User: A loop histidine, able both to stack and to hydrogen-bond, stands out in this site on a YlxR domain-containing protein. How does a nanobody meet it?

Target: MDPVRTCIGCRSRAPRSSLLRVVAQQSRVLADTSAVLPGRGAWLHPTLECLRLAQRRRAFGRALRVTGELDTSDLENRLNG

Starting nanobody: QVQLQESGGGLVQAGGSLRLSCAASGRTSSLLYMGWFRQAPGKEREFVTAIWLSIDLANYADSVKGRFTISRDNAKNTAYLQMNSLKPEDTAVYYCAGSSSPHSITEEGMKYWGQGTQVTVSS

Modelled complex:
């Protein structure tokens, strides 16, 4: 049985296996492809569509409980190909 | 539309290895992920593994973890399934599948399917 999580971009429920865990470290949002990095995580479909929804909604700060600006550029570059 | 073509199936002894390929063609720029399902005679088709093409994120069924590895080559629009330590219960038709949707990597989320390739593992 695959646990279900909510994508912070589109807010749809999906199996955890279909979602990318992200964490905040040093004011940067990092992709945690092995789901092993310490800290509070959030789950995101690894697509530009869901990344942009999360950015527009300021969902990274809320979900990761970080006040201040978060740099999502590394994540965006990885998904932009 | 996207077309998927499997290759690499065959007969192998238990403990052996086999590598499947799935080449995608057509409107592949919209393709977001690819994976493999399998169906043994008399059983329902089951998930084996899938990988997102945008990022190196893969998931595996418990029955194949540690033995099977999915990878991709985006320049060739191809996904590979390396199958090691094969067991007779791995005998099945293996189907390549893919999707252009940001939805889950379940069978219901897959839009494109190959015709299947037979893998037979003898004892």
């Amino acid at each position: 049985m695959d646990p279900v999580r909510t994508c912070i971009g589109c807010r749809s429920r999906a199996p955890r296996s279909s979602l990318l865990r992200v964490v905040a470290q040093q004011s940067r949002v990092l992709a945690d492809t092995s789901a092993v990095l310490p800290g509070r995580g959030a789950w995101l479909h690894p697509t530009l569509e869901c990344l942009r929804l999360a950015q527009r909604r300021r969902a990274f700060g809320r979900a990761l409980r970080v006040t201040g600006e978060l740099d999502t550029s590394d994540l965006e570059n990885r998904l932009n190909g | 539309q996207v077309q998927l073509q499997e290759s690499g199936g065959g007969l192998v002894q238990a403990g052996g290895s086999l590598r499947l390929s799935c080449a995608a063609s057509g409107r592949t720029s919209s393709l977001l992920y690819m994976g493999w399902f399998r169906q043994a005679p008399g059983k329902e088709r089951e998930f084996v593994t899938a990988i997102w093409l945008s990022i190196d994120l893969a998931n595996y069924a418990d029955s194949v973890k540690g033995r099977f590895t999915i990878s991709r080559d985006n320049a060739k629009n191809t996904a590979y399934l390396q199958m090691n330590s094969l067991k007779p219960e791995d005998t099945a038709v293996y189907y390549c599948a893919g999707s252009s949707s940001p939805h889950s990597i379940t069978e219901e989320g897959m839009k494109y399917w190959g015709q299947g390739t037979q893998v037979t593992v003898s004892s």

Model: That is target His45, numbering each chain sequentially. The nanobody's CDR3 loop reaches it, while CDR2 spans target Ser17 to Leu20, Thr33 and Pro46. All structures and verdicts here come from computation, not from binding measurements.

User: The first step is I55P. Nanobody Ile55, in CDR2, rests against target Leu20, Thr33 and Pro46. What happens?

Model: The modelled interface deteriorates, and no reliable pose emerges. Proline probably shortens the hydrophobic reach and constrains the loop.

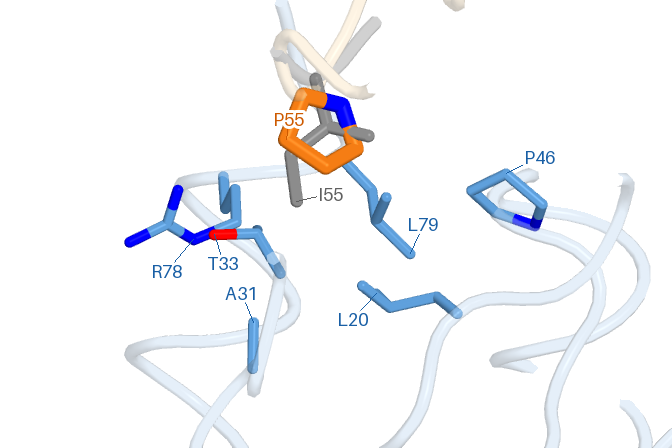
I55P near target Leu20, Thr33 and Pro46, with the old side chain gray, the new one orange and target residues blue. In every panel, a dashed line is a polar contact in that particular model; a bond that most other predictions lack is treated as absent in the text.

User: And P102E in CDR3, where proline's backbone hydrogen-bonds to target His45?

Model: The predicted effect is negative, with docking uncertain. Nearby target Glu49 may repel another carboxylate.

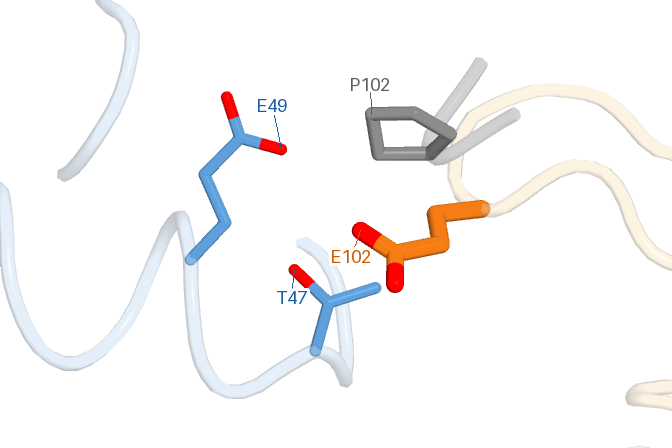
P102E beside target Thr47 and Glu49.

User: What if I55P comes with S104D and I105V? In CDR3, Ser104 has no steady partner and Ile105 touches target Ser18.

Model: This is computed to be unfavorable, without a dependable pose. I55P already does that alone, so its companions cannot be judged.

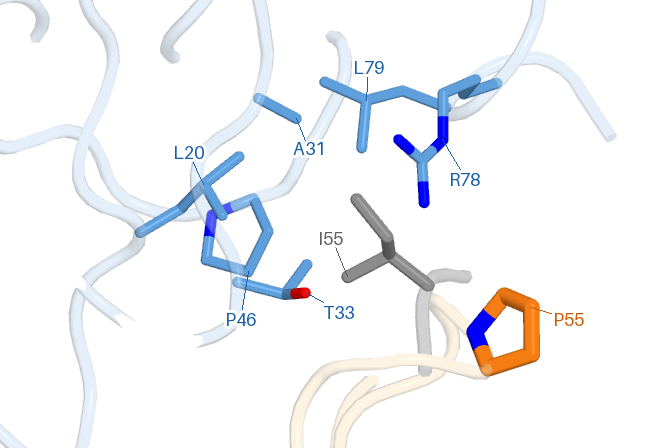
I55P near target Leu20, Thr33 and Pro46, overlaid on the earlier pose.

User: How about I105S alone, at that contact with target Ser18?

Model: The modelled interface improves, making this the current lead. Ser105 hydrogen-bonds to target Ser18, suggesting that a small polar group suits this hydroxyl better than a hydrocarbon does. Nanobody Pro102 now lies against target Thr47 and Glu49, and His103 takes over its backbone bond to target His45.

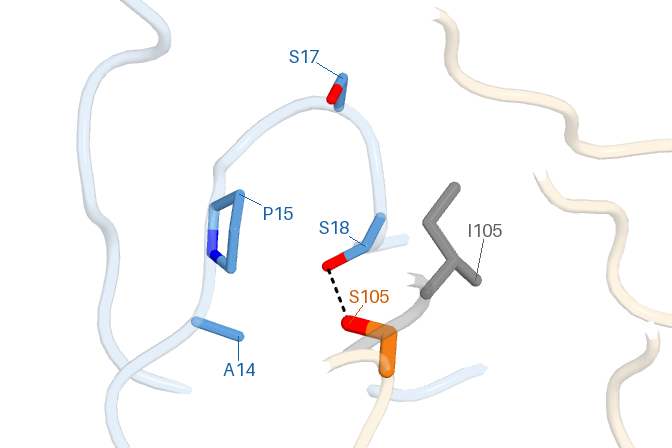
I105S beside target Pro15, Ser17 and Ser18.

User: Next come L57I, N59Q and P102Y. In CDR2, Leu57 contacts target Leu19 and Leu20, and Asn59 meets Ser17 and Ser18; Pro102 sits as you describe.

Model: They are predicted to weaken binding greatly, leaving no credible pose. Added bulk or altered branching could be responsible, but the mutations cannot be separated.

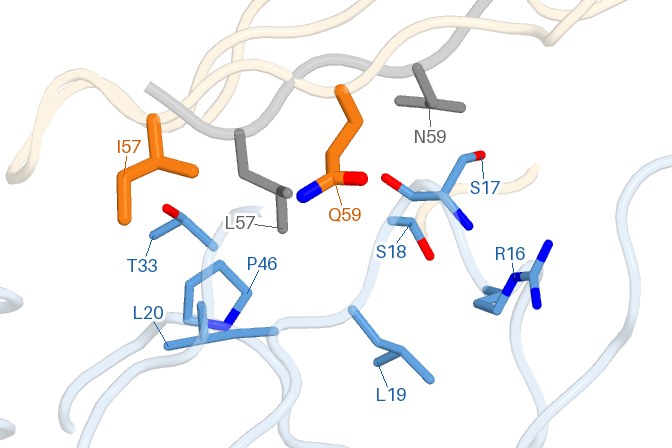
L57I and N59Q near target Ser17, Ser18, Leu19 and Leu20.

User: W52F, L57F and H103S? Besides Leu57, these replace CDR2's Trp52, bonded to target Ser18's backbone and lying over His45, Pro46 and Thr47, and nanobody His103, which touches target Cys10 and bonds to His45 and Glu49.

Model: The modelled interface deteriorates sharply and the placement becomes unreliable. Phenylalanine lacks tryptophan's hydrogen-bond donor, one possible cause.

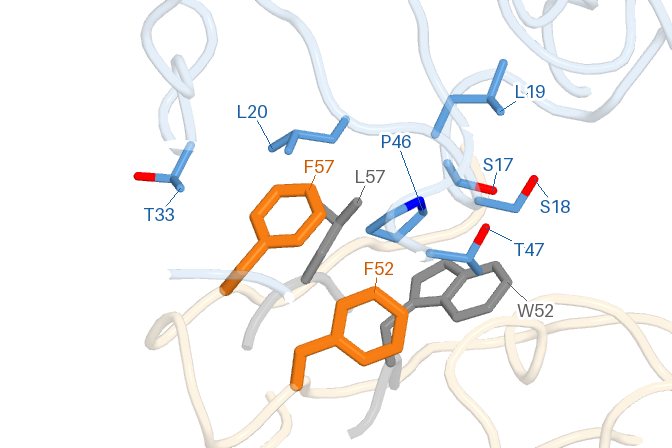
W52F and L57F near target Ser18, Leu20 and Pro46.

User: What does P102D do at the contact with target Thr47 and Glu49?

Model: It is predicted to be highly damaging, with no settled pose. Both acids behave poorly here, consistent with repulsion from Glu49.

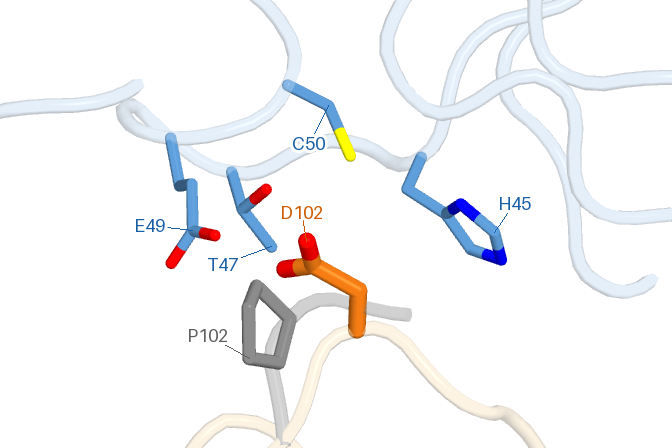
P102D near target Thr47 and Glu49, superposed on the earlier pose.

User: And P102R there, with L32F and N59K? Leu32, in CDR1, grazes target Thr47, and Asn59 still meets Ser17 and Ser18.

Model: The predicted effect is strongly negative, and docking is doubtful. Arginine could complement target Glu49, but all three replacements are larger and may crowd the interface.

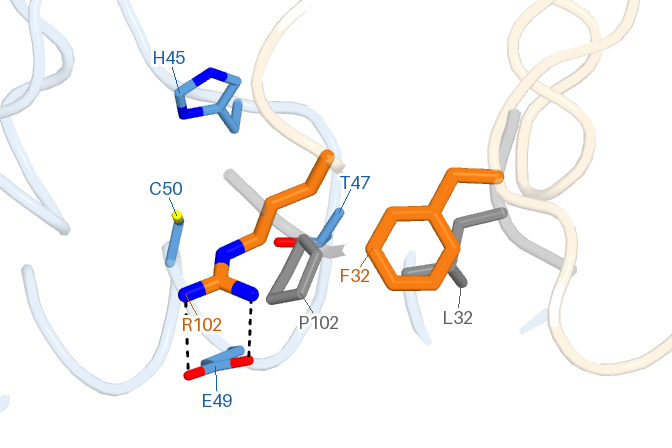
P102R and L32F near target Thr47 and Glu49.

User: H103L alone changes the residue meeting target Cys10, His45 and Glu49. How does it fare?

Model: It is computed to be very unfavorable, with no trustworthy pose. A branched hydrocarbon may fit poorly on this partly polar patch.

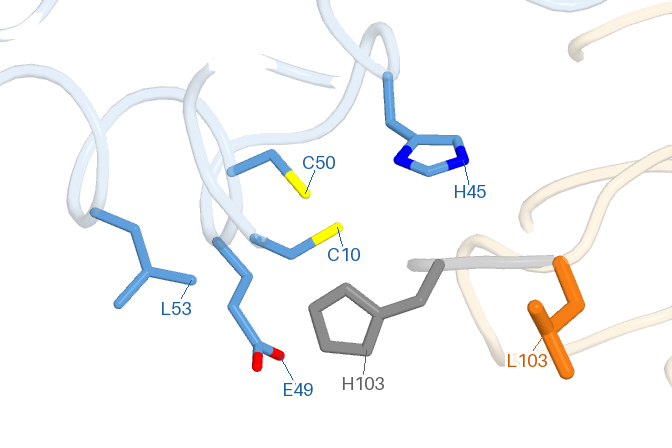
H103L near target Cys10, His45 and Glu49, laid over the earlier pose.

User: H103Y at that spot, with L57I by target Leu19 and Leu20 and P102E by Thr47 and Glu49?

Model: Again the modelled interface deteriorates badly, without a clear placement. P102E is unfavorable alone, so tyrosine's share is unknown.

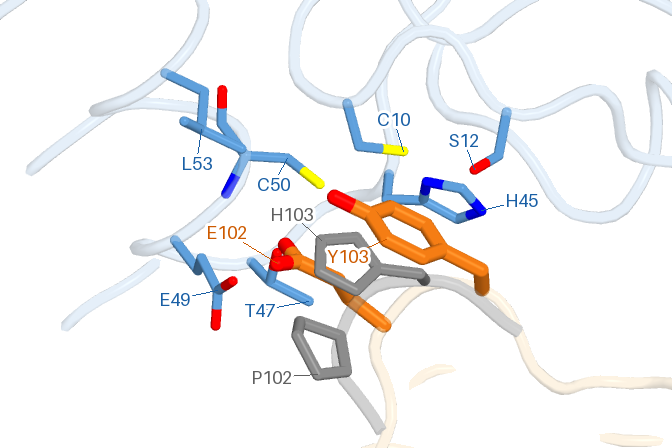
H103Y and P102E near target Cys10, His45 and Glu49, overlaid on the earlier pose.

User: Take L32Q, W52L and H103W, changing the brush with target Thr47, the bond to Ser18 and the contact with Cys10.

Model: Together they are predicted to weaken binding severely, and no convincing pose remains. Losing the broad ring at 52 or enlarging 103 might explain it.

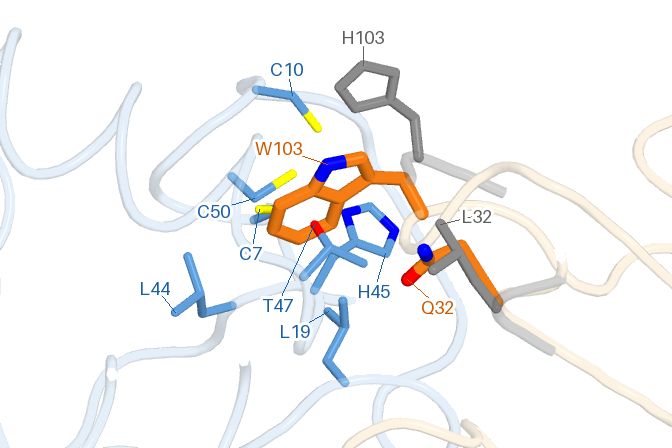
H103W and L32Q near target Cys10, His45 and Thr47, placed on the earlier pose.

User: L57T, A58E and H103R? Leu57 and His103 have the same partners as before, and CDR2's Ala58 just reaches target Ser17.

Model: The predicted effect is heavily negative, with the pose unresolved. Less hydrophobic surface and two new charges offer several possible causes.

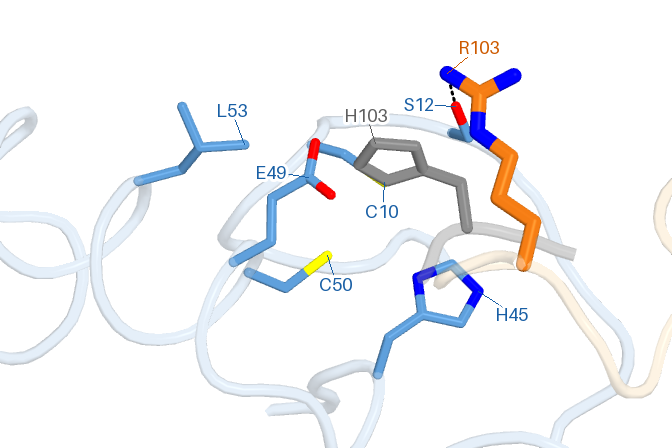
H103R near target Cys10, His45 and Glu49.

User: Now N59S, P102A and G109S. Asn59 meets target Ser17 and Ser18, Pro102 meets Thr47 and Glu49, and CDR3's Gly109 has no steady partner.

Model: This step is predicted to be advantageous and becomes the current lead. Ser59 keeps target Ser17, while Ser109 finds no lasting contact. Ala102 retains both partners and adds a backbone hydrogen bond to target Thr47. Unlike proline, alanine has a backbone NH to donate, which may help, though no mutation is isolated.

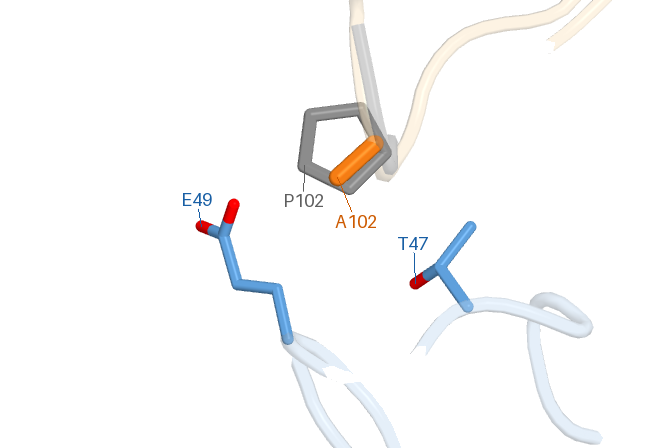
P102A beside target Thr47 and Glu49.

User: What about S54A, H103F and S104R? CDR2's Ser54 bonds to target Pro46's backbone, His103 touches Cys10 and bonds to His45, and Ser104 skims His45.

Model: The set is computed to be markedly unfavorable, with docking uncertain. Two bulky neighbors in CDR3 may fit badly.

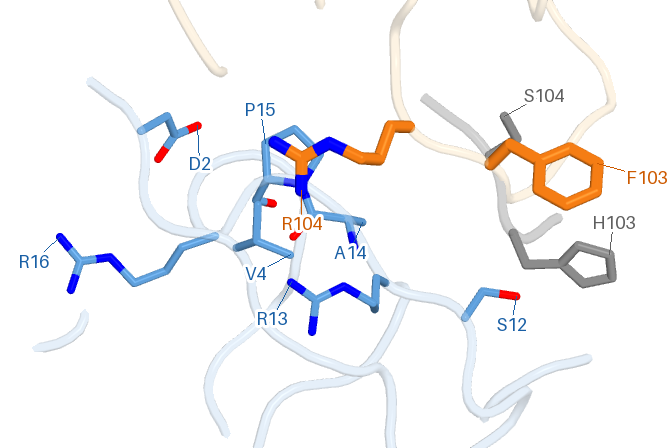
H103F and S104R near target Ser12, Arg13 and Pro15, superposed on the earlier pose.

User: Y33L, D56P and S59V? CDR1's Tyr33 lightly touches target Ser18, CDR2's Asp56 grazes Thr33, and Ser59 rests on Ser17.

Model: They are predicted to be very damaging, giving no reliable pose. Such modest contacts hardly explain this; proline might distort CDR2.

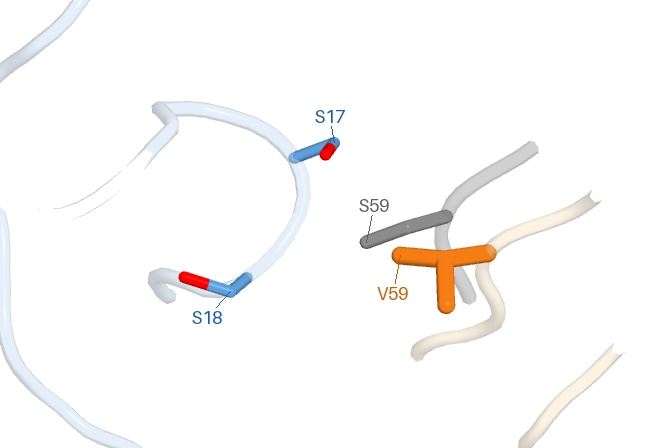
S59V beside target Ser17 and Ser18.

User: And L32R, S54A and S104P? Leu32 brushes target Thr47, Ser54 bonds to Pro46, and Ser104 skims His45.

Model: The modelled interface improves greatly, making this the current lead. Arg32 forms a salt bridge with target Glu49, and Pro104 nestles against target His45 and bonds to it through the backbone. Ala54 only grazes target Gly81, so the old serine bond is dispensable in this combination.

The pose also shifts. Nanobody Tyr33 and framework Phe47 settle against target Ser18 and Ser17 respectively, while Ile55 trades target Leu20, Thr33 and Arg78 for Leu79. Charge pairing and a stiffer CDR3 plausibly share the credit.

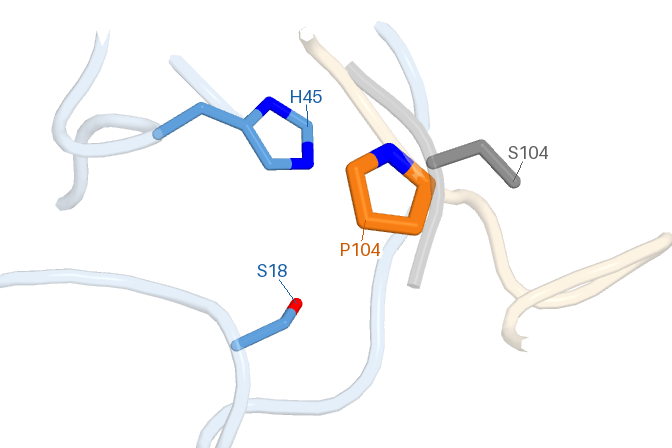
S104P near target Ser18 and His45.

User: What of L57V, with Leu57 now against target Thr33 and Pro46?

Model: It is predicted to weaken binding. Val57 keeps Thr33 but loses Pro46, probably because it is too short. New contacts from nanobody Trp52 to target Ser18 and from Ile55 to Arg78 apparently do not compensate.

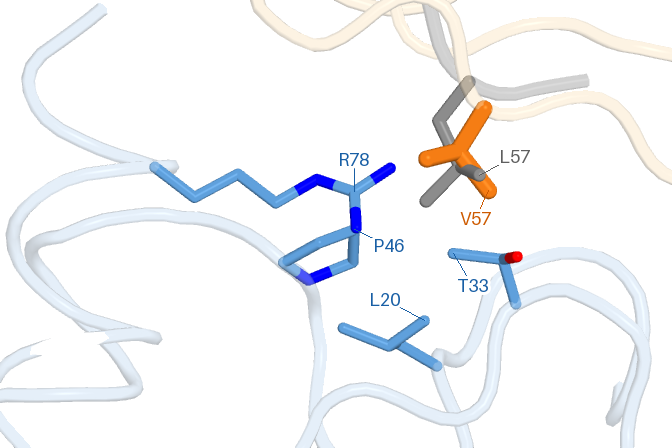
L57V near target Thr33 and Pro46.

User: P104R replaces the proline held against target His45. The result?

Model: The predicted effect is sharply negative, with no dependable pose. A long, flexible, charged side chain probably sacrifices proline's compact fit and backbone restraint.

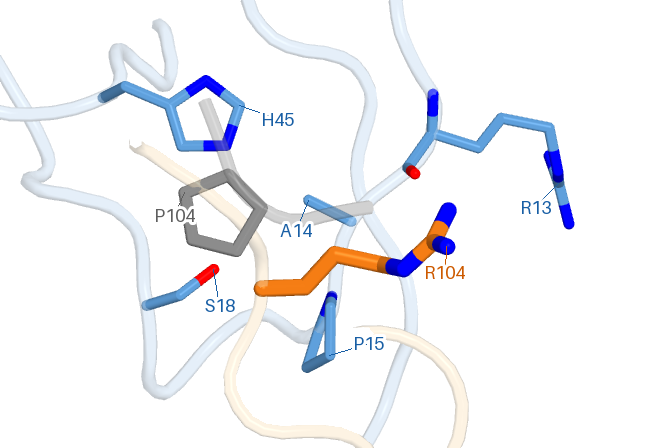
P104R near target Pro15, Ser18 and His45, overlaid on the earlier pose.

User: A102V, H103S and S109V? Ala102 meets target Thr47 and Glu49, His103 touches Cys10, His45 and Cys50, and Ser109 just reaches Pro15.

Model: These are predicted to be tolerated, with essentially no change, so the current lead stays. Val102 preserves alanine's contacts, Ser103 loses only target Cys50, and Val109 leans on target Pro15. Histidine at 103 thus seems replaceable in this setting, though gains and losses could cancel.

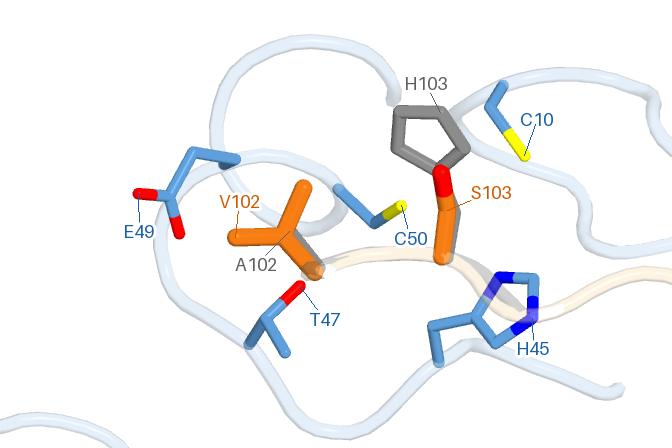
A102V and H103S near target Cys10, His45, Thr47 and Glu49.

User: Which design is best overall?

Model: The one carrying L32R, S54A, N59S, P102A, S104P, I105S and G109S. Its confidently modelled interface improves greatly on the start.

Final nanobody: QVQLQESGGGLVQAGGSLRLSCAASGRTSSLRYMGWFRQAPGKEREFVTAIWLAIDLASYADSVKGRFTISRDNAKNTAYLQMNSLKPEDTAVYYCAGSSSAHPSTEESMKYWGQGTQVTVSS

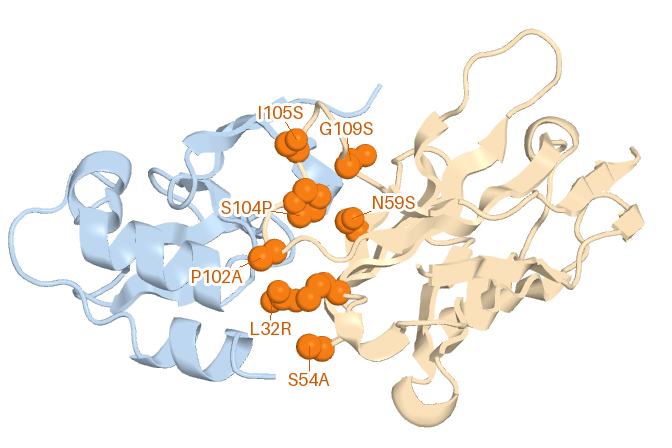
The final complex, with the target pale blue, the nanobody pale orange and side chains differing from the start as orange spheres.

User: So what does this target want from a binder?

Model: The predictions favor close packing and backbone hydrogen bonds along target His45 to Thr47, supplied by a small uncharged residue at nanobody position 102 and proline at 104, with histidine or serine between them. Arg32 complements target Glu49, and nanobody Thr106 pairs its backbone with target Arg13.

In CDR2, they favor Trp52 bonding to target Ser18 and covering Pro46, with hydrophobic Ile55 and Leu57 alongside. Serines at nanobody positions 59 and 105 suit the polar patch around target Ser17 and Ser18.

They disfavor acids at nanobody position 102, proline at 55, valine at 57, leucine at 103 and arginine at 104. Bulky replacements at 59, 102 and 103 also look risky, though that evidence comes from combined mutations.